# Shaping a nanobody against a DUF370 protein

A tyrosine projects from a helix of the target, a DUF370 domain-containing protein from a Candidatus Fermentithermobacillaceae bacterium. Around it lie nonpolar side chains from the helix and neighbouring strands, bordered by charged residues. The binder is a nanobody of 112 residues. All structures and outcomes here are computed predictions, and nothing has been measured.

Target: MAPWIPLDSGHVIHEGDIVAVIDWTQGKASRANRELVSYARAHGFLIEEGNDPKSLVLTRDKVFLLRASTRSIRKKMDRT

Starting nanobody: EVQLVESGGGLVQAGGSLRLSCVASGITDGGPWMAWYRQPPGNERDWVATIVVSAKFYADSVKGRFTVSRDNAKNTLYLQMNSLEPEDTATYYCWDFLRKIWGQGTLVTVSS

The predicted pose of the binder on its target:
């Protein structure tokens, strides 16, 4: 059974759907990462958690901007 | 009808290289969000690499060896596979995020 990662917004992310976890505090300086977010927002695939996200999580069908740090998310993914 | 067509698979010795291609049939452009997956014999499909616009992501098992890229002029997704290992043996599939379609797959066999 794949564990769930609950979000502050009430959404959940299934760990098995995660493709990538990116530090957004540093990553928003990357043009490629900003283009990814712009694309996802324009097409309705972006889920944003608050106004100051710290991480970006890419899944098979959505992009999440989360308040949780990448370290916190990776710890949740390592649990059984 | 839209189809993704993979090509470039084959038999290669360990340490060798292959480049896979994926082109959309029946349309002139693919989505900017595409991925490569692979299915080893008798196993489920595993994620390999994803490209979203210009951002690229890789599974840990292939980082440093595989490169995903897109030629916008040719509307073609590529997977450059270097330093191949027997564990890379699988049928490789491309996937289009927006259209939610899979290609037919191309077989890669890496012999020791």
């Amino acid at each position: 059974m794949a564990p769930w990662i609950p979000l502050d917004s009430g959404h959940v992310i299934h760990e098995g759907d995660i493709v990538a976890v990116i530090d957004w505090t540093q990553g928003k300086a990357s043009r490629a990462n900003r283009e990814l977010v712009s694309y996802a927002r324009a097409h309705g695939f972006l889920i944003e958690e608050g106004n100051d996200p710290k991480s970006l999580v890419l899944t098979r069908d959505k992009v999440f901007l989360l308040r949780a740090s990448t370290r916190s998310i990776r710890k949740k993914m390592d649990r059984t | 009808e839209v189809q993704l067509v993979e090509s470039g698979g084959g038999l290669v010795q360990a340490g060798g290289s292959l480049r896979l291609s994926c082109v959309a049939s029946g349309i002139t452009d693919g989505g900017p969000w595409m991925a490569w997956y692979r299915q080893p014999p008798g196993n489920e499909r595993d994620w390999v690499a994803t490209i979203v616009v210009s951002a690229k992501f890789y599974a840990d098992s292939v980082k440093g060896r595989f490169t995903v890229s897109r030629d916008n002029a040719k509307n073609t997704l590529y997977l450059q596979m270097n330093s191949l290992e027997p564990e890379d043996t699988a049928t490789y599939y491309c996937w289009d995020f927006l259209r939610k379609i899979w290609g037919q797959g191309t077989l890669v066999t890496v012999s020791s």

Numbering runs sequentially along each chain and follows no antibody scheme. At the start, binder P32 and W33 in CDR1 lie against the tyrosine, target Y39, and W33 also reaches L58, D61, K62 and V63. In CDR2, binder V52, V53, A55 and F57 cover the helix and adjacent strands, while S54 hydrogen-bonds to target E35. Binder F97 and L98 in CDR3 meet target F45, and framework W47 meets target V19.

Every substitution is in the binder. Each design is made from and compared with the reference, the best design so far, initially the starting nanobody.

## 1. S54R + F57R + F97L

This design underperforms the reference in silico. The model cannot place it reliably, so its contacts are unknown. Binder F57 normally lies against target A20, I22, L36 and L58, a nonpolar patch that plausibly disfavors charged arginine, although the other substitutions may contribute.

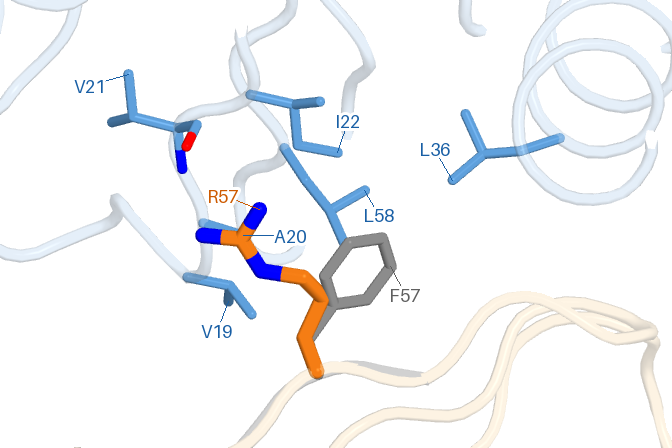
F57R, overlaid on the earlier pose near target I22, L36 and L58, with the old side chain gray, the new one orange and target residues blue. In every panel, a dashed line is a polar contact in that particular model; a bond that most other predictions lack is treated as absent in the text.

## 2. V52L + F97L + K100N

Computed binding goes down with V52L + F97L + K100N, and no dependable pose emerges. In the reference, binder V52 sits against target L36 and L58, whereas K100 only grazes D61. A longer side chain at 52 or a smaller one at 97 could disturb the fit, but the effects cannot be separated.

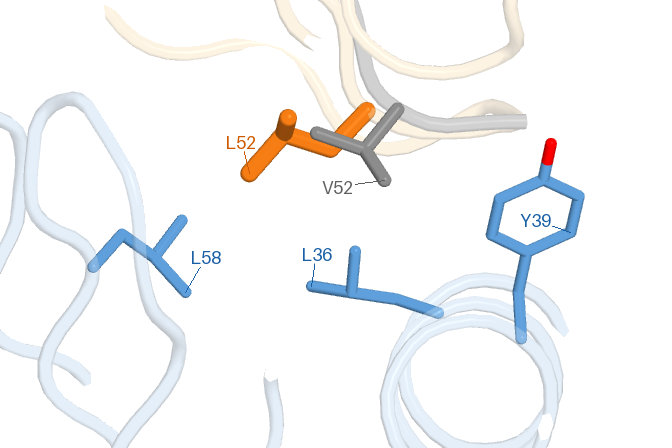
V52L beside target L36, Y39 and L58.

## 3. S54F

S54F is predicted to diminish binding sharply, leaving the pose uncertain. Phenylalanine cannot make serine's hydrogen bond to target E35, and a bulky ring may be hard to accommodate beside that carboxylate in this version of the binder.

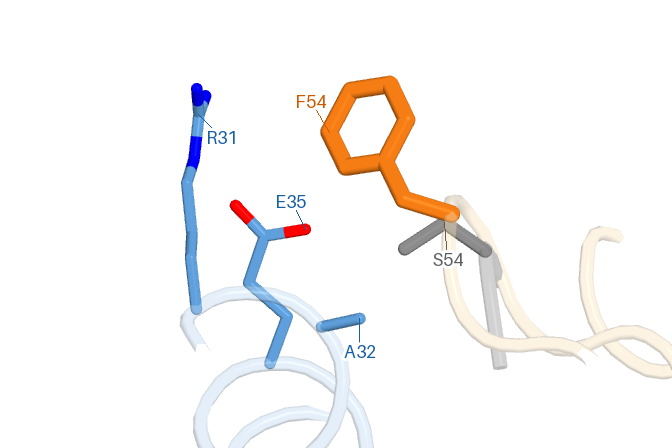
S54F near target R31, A32 and E35.

## 4. P32M + V52M + A55I

This combination scores about level with the reference. Binder M32 still contacts target Y39, and I55 adds N33 to its neighbours, but M52 keeps only L36. Binder W33 trades L58 for L36 and a hydrogen bond to the R60 backbone, while the S54–E35 bond and the F57–I22 contact disappear. Gains and losses seem to cancel.

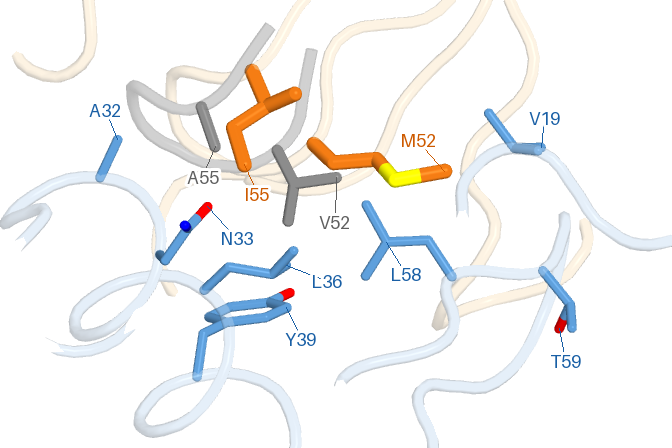
V52M and A55I among target A32, N33, L36 and L58.

## 5. A55P

With A55P the nanobody is less likely to bind, by the model, and its placement is unresolved. Binder A55 rests against target A32 and L36. Proline is also nonpolar, but it restricts the backbone and removes an amide hydrogen, which may distort the CDR2 turn.

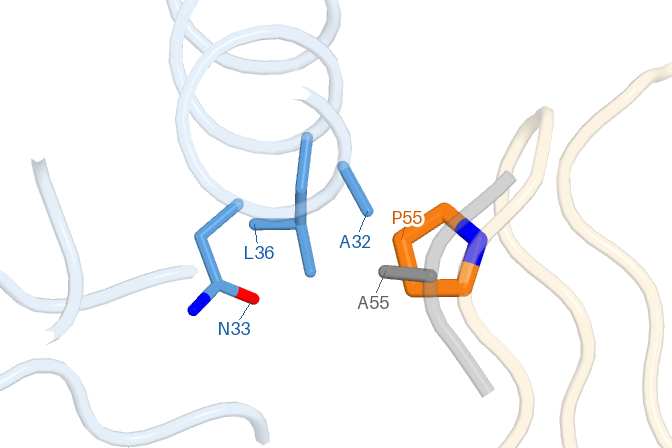
A55P next to target A32, N33 and L36.

## 6. P32Q + S54F + L98V

Computed binding hardly moves. Binder Q32 maintains contact with target Y39, F54 leans against E35 without a hydrogen bond, and the shorter V98 touches F45 but no longer Y39. S54F, so costly alone, is tolerated in this company. The contacts do not show why, and the starting nanobody remains the reference.

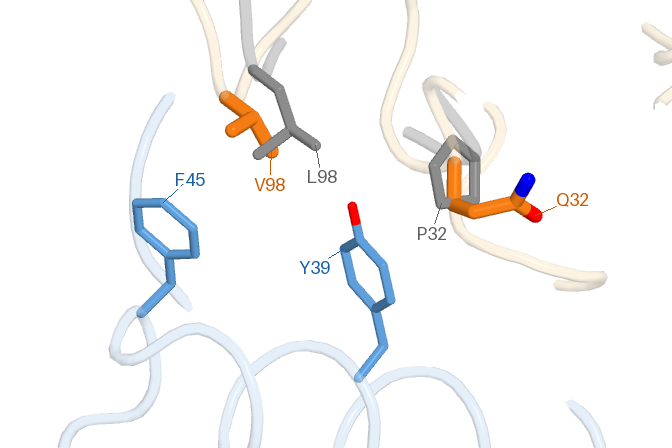
L98V and P32Q with target Y39 and F45.

## 7. P32G

P32G outperforms the reference in silico. Where proline lay against target Y39, glycine scarcely reaches it, so added contact at this position is not the explanation. Glycine may instead free the CDR1 backbone next to binder W33 or relieve crowding at the tyrosine. P32G is carried forward in the new reference.

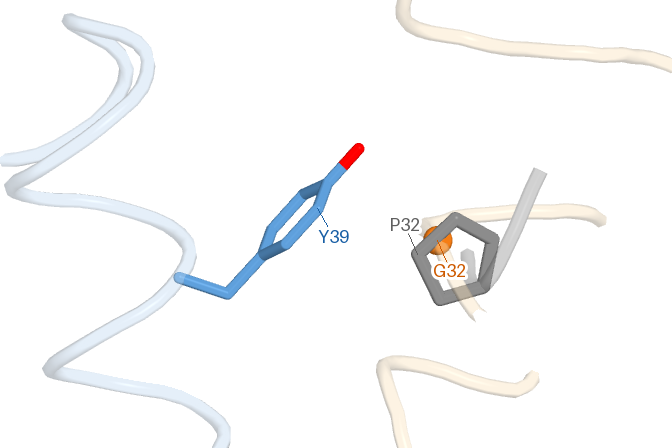
P32G beside target Y39.

## 8. D29L + V53Y + S54L

These substitutions make the nanobody much less likely to bind, by the model, which finds no convincing arrangement for the pair. Binder D29 has no stable target contact in the reference, but V53 and S54 face the helix at E35. Enlarging both may crowd that surface, and leucine cannot replace serine's hydrogen bond.

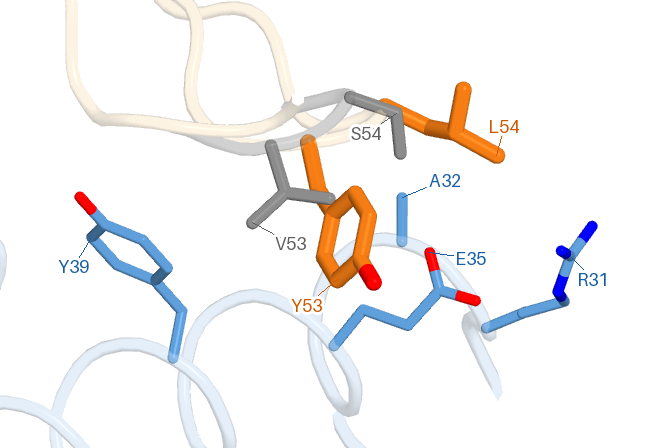
V53Y and S54L near target E35 and Y39.

## 9. S54Q + F97L + L98T

This design is predicted to boost binding greatly. Binder T98 hydrogen-bonds to target Y39, whereas leucine made side-chain contact with H43 and F45. Binder L97 now lies against F45 and D61, where phenylalanine met R60 and D61, and framework Y37 picks up R60. Binder Q54 gives up the bond to E35, and W33 loses contact with Y39.

A plausible reading is that the smaller CDR3 residues divide the work, with leucine covering the F45 ring and threonine pairing with the tyrosine. The result belongs to the set, and all three substitutions join P32G in the reference.

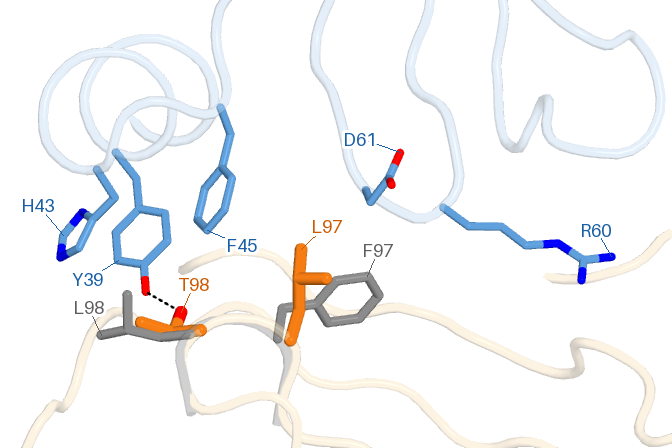
F97L and L98T among target Y39, H43, F45, R60 and D61.

## 10. V52F

Computed binding falls steeply with V52F, and the model no longer settles on a pose. Binder V52 fits against target L36. Phenylalanine preserves the nonpolar character, so its wide, rigid ring is the likely problem. The flexible methionine of design 4 may have been easier to accommodate.

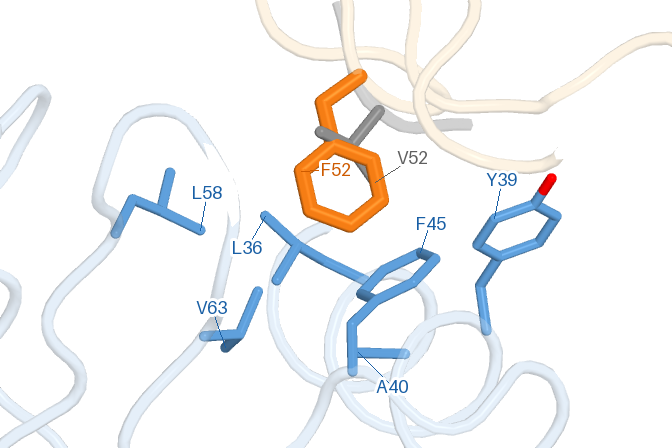
V52F surrounded by target L36, Y39, F45, L58 and V63.

## 11. Q54S

Restoring serine leaves predicted binding essentially unchanged. Binder Q54 only brushes target A32 and E35, while S54 recovers the hydrogen bond to E35. That bond evidently adds little here, perhaps because water competes for it. The result also points to the CDR3 pair as the source of the gain in design 9. The reference keeps Q54.

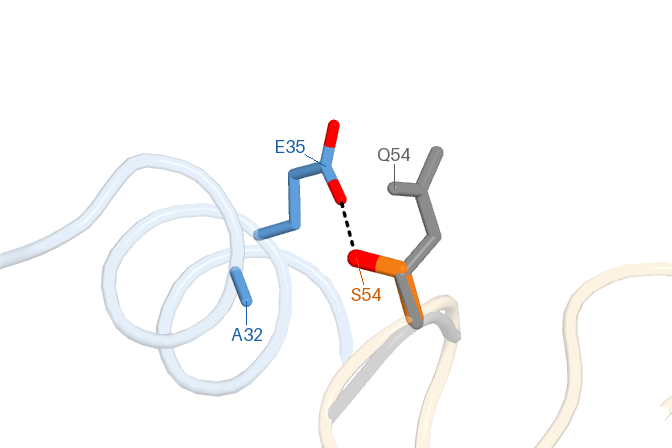
Q54S by target A32 and E35.

## 12. M34L + L97F + T98L

This design scores far below the reference. Binder L98 returns to target H43 and F45 at the expense of the hydrogen bond to Y39. Binder F97 still meets F45 and D61, but Y37 loses R60. Position 34 makes no lasting target contact with either side chain. The loss supports the value of L97 and T98 together, though M34L could act through the nanobody's own fold.

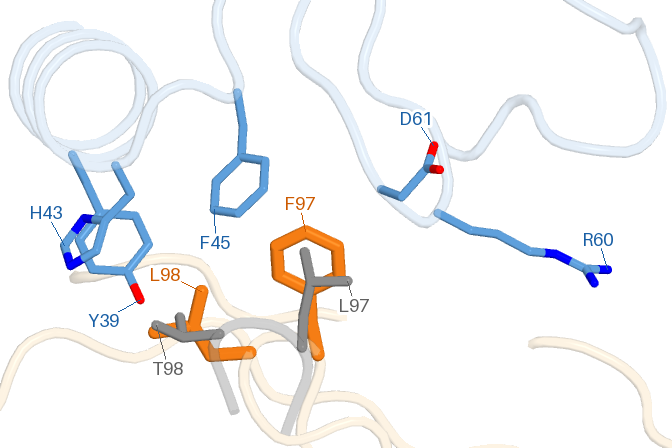
L97F and T98L with target Y39, H43, F45, R60 and D61.

## 13. G32S

G32S neither outperforms nor underperforms in silico. Serine, like glycine, makes only glancing contact with target Y39, while binder D29 and V52 gain contact with that ring. Glycine's exceptional flexibility therefore seems unnecessary, and being small or simply not being proline may suffice. The reference retains G32.

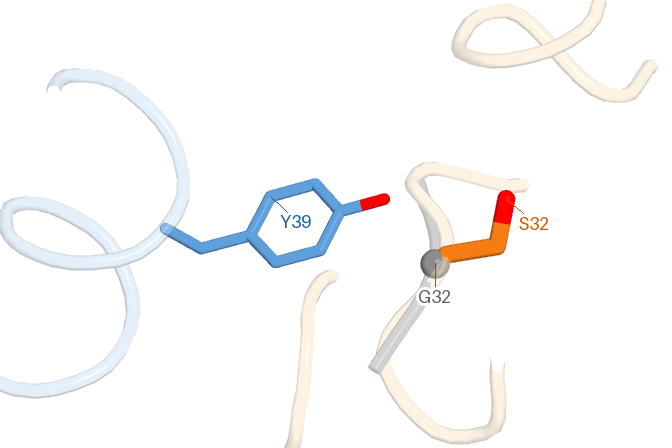
G32S next to target Y39.

## 14. D29P

Computed binding holds steady with D29P. Binder D29, in CDR1, skims target Y39 and H43 in the reference, and proline has no consistent contact with either. The backbone of binder G32 gains a hydrogen bond to Y39, without evident benefit.

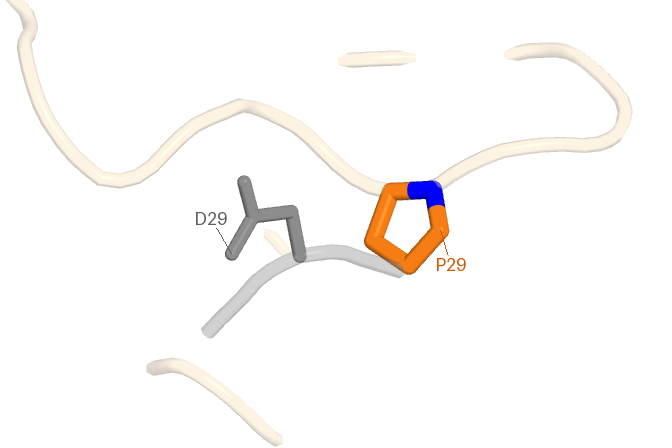
D29P, with the old binder overlaid on the new pose and no target residue near enough to draw.

## 15. D29K

Reversing the charge with D29K makes the nanobody about equally likely to bind, by the model. Lysine loses aspartate's faint contacts with target Y39 and H43, and the bond from the binder G32 backbone to Y39 appears again. Position 29 is probably too peripheral for its charge to matter.

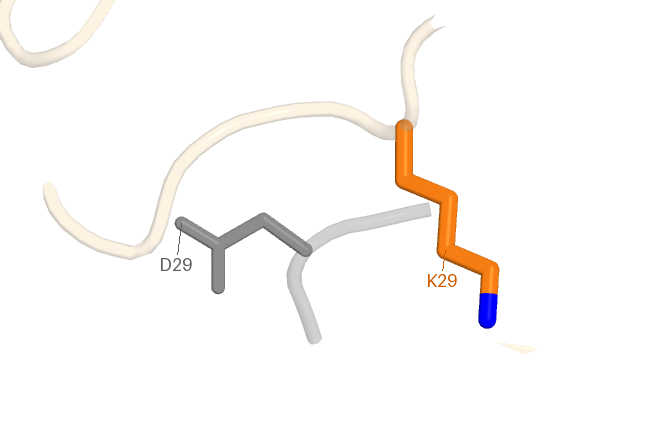
D29K, with the old binder laid onto the new pose and no target residue within drawing range.

## 16. D29F + A55T + L97V

Together these are predicted to diminish binding severely. Binder F29 finds no regular partner, T55 hydrogen-bonds to the backbone of target A32, and the shorter V97 keeps D61 but loses F45. Binder T98 now touches F45, and the W33 backbone bonds to Y39. The new hydrogen bonds do not rescue the design. Losing leucine's reach to F45 is a reasonable suspect, though it is not tested alone.

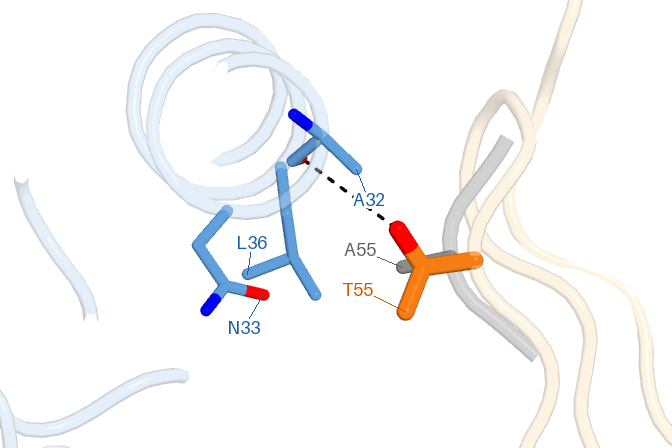
A55T beside target A32, N33 and L36.

## 17. G32Y + A55F + L97R

This trio underperforms by a wide margin in silico. Binder Y32 lies against target Y39, and F55 spreads over A32, N33 and L36, but F57 loses I22 and L36, and Y37 loses R60. Binder R97 retains F45 and D61 and bonds to the D61 backbone, yet brings its positive charge close to target K62. Repulsion and displacement by the larger side chains may both contribute.

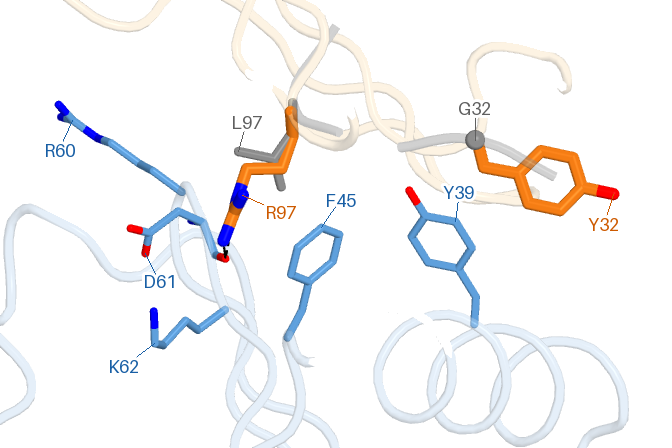
L97R and G32Y with target Y39, F45, D61 and K62.

## 18. D29G + V52P + A55G

The design scores well below the reference, a large drop with no trustworthy pose to inspect. Binder V52 and A55 both normally meet target L36. Proline at 52 could deform CDR2, while glycine at 55 removes the methyl group facing A32 and L36. These are likelier causes than the peripheral D29G.

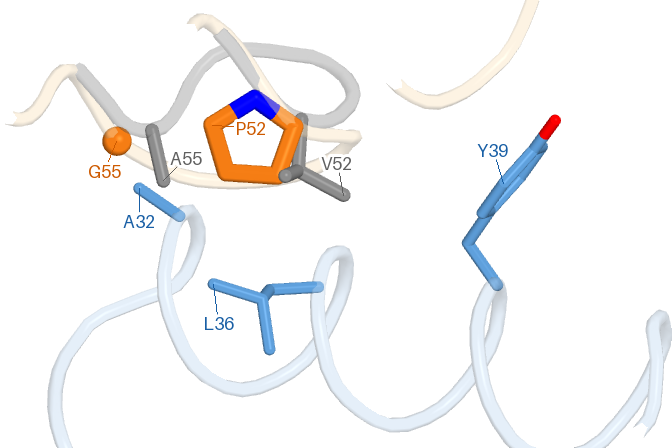
V52P and A55G, overlaid on the earlier pose near target A32, L36 and Y39.

## 19. D29E

D29E has no appreciable effect on computed binding. The longer glutamate holds no contact with target Y39 or H43, and the binder G32 backbone again bonds to Y39. Position 29 accepts proline or either charge, and the reference is unchanged.

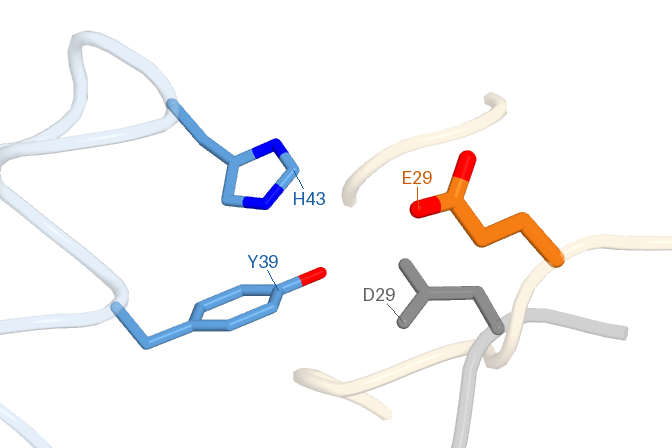
D29E near target Y39 and H43.

## The resulting nanobody

The best overall is design 9, which carries P32G + S54Q + F97L + L98T. It scores far above the starting nanobody, and its predicted interface is confident.

Final nanobody: EVQLVESGGGLVQAGGSLRLSCVASGITDGGGWMAWYRQPPGNERDWVATIVVQAKFYADSVKGRFTVSRDNAKNTLYLQMNSLEPEDTATYYCWDLTRKIWGQGTLVTVSS

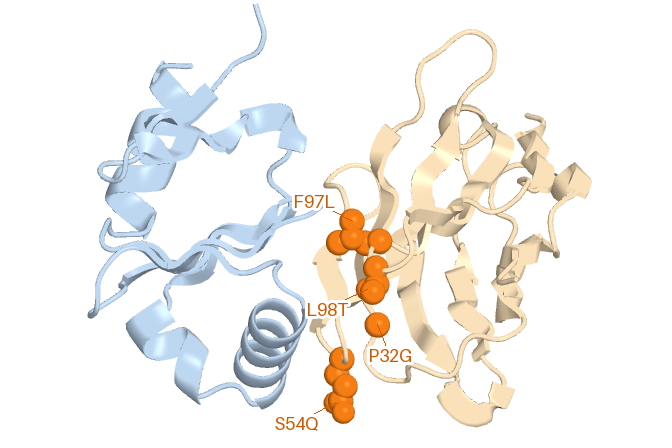
The final complex, with the target pale blue, the binder pale orange and side chains that differ from the start as orange spheres.

## What this target wants from a binder

The predictions favor a largely nonpolar interface with a well-placed polar partner for target Y39. Binder W33 spans target F45, L58 and R60 through V63, while F57 covers V19, A20, I22, L36 and L58. Framework Y37 and W47 extend the surface to R60 and V19. These aromatic roles rest mainly on modelled contacts, since none is substituted alone.

In CDR3, the model prefers leucine at 97, reaching target F45 and D61, paired with threonine at 98, hydrogen-bonded to Y39. Along the helix, compact nonpolar V52, V53 and A55 suffice, and larger replacements bring no predicted gain. Glycine or serine suits binder position 32, glutamine and serine serve equally at 54, and position 29 is permissive.

The predictions argue against phenylalanine at 52, proline at 32 or 55, and, depending on its neighbours, a bulky nonpolar residue at 54. Less directly, they discourage charge at 57 and positive charge at 97, near target K62. Extra contacts and hydrogen bonds often leave computed binding flat or accompany a fall, so each is best judged alongside what it displaces.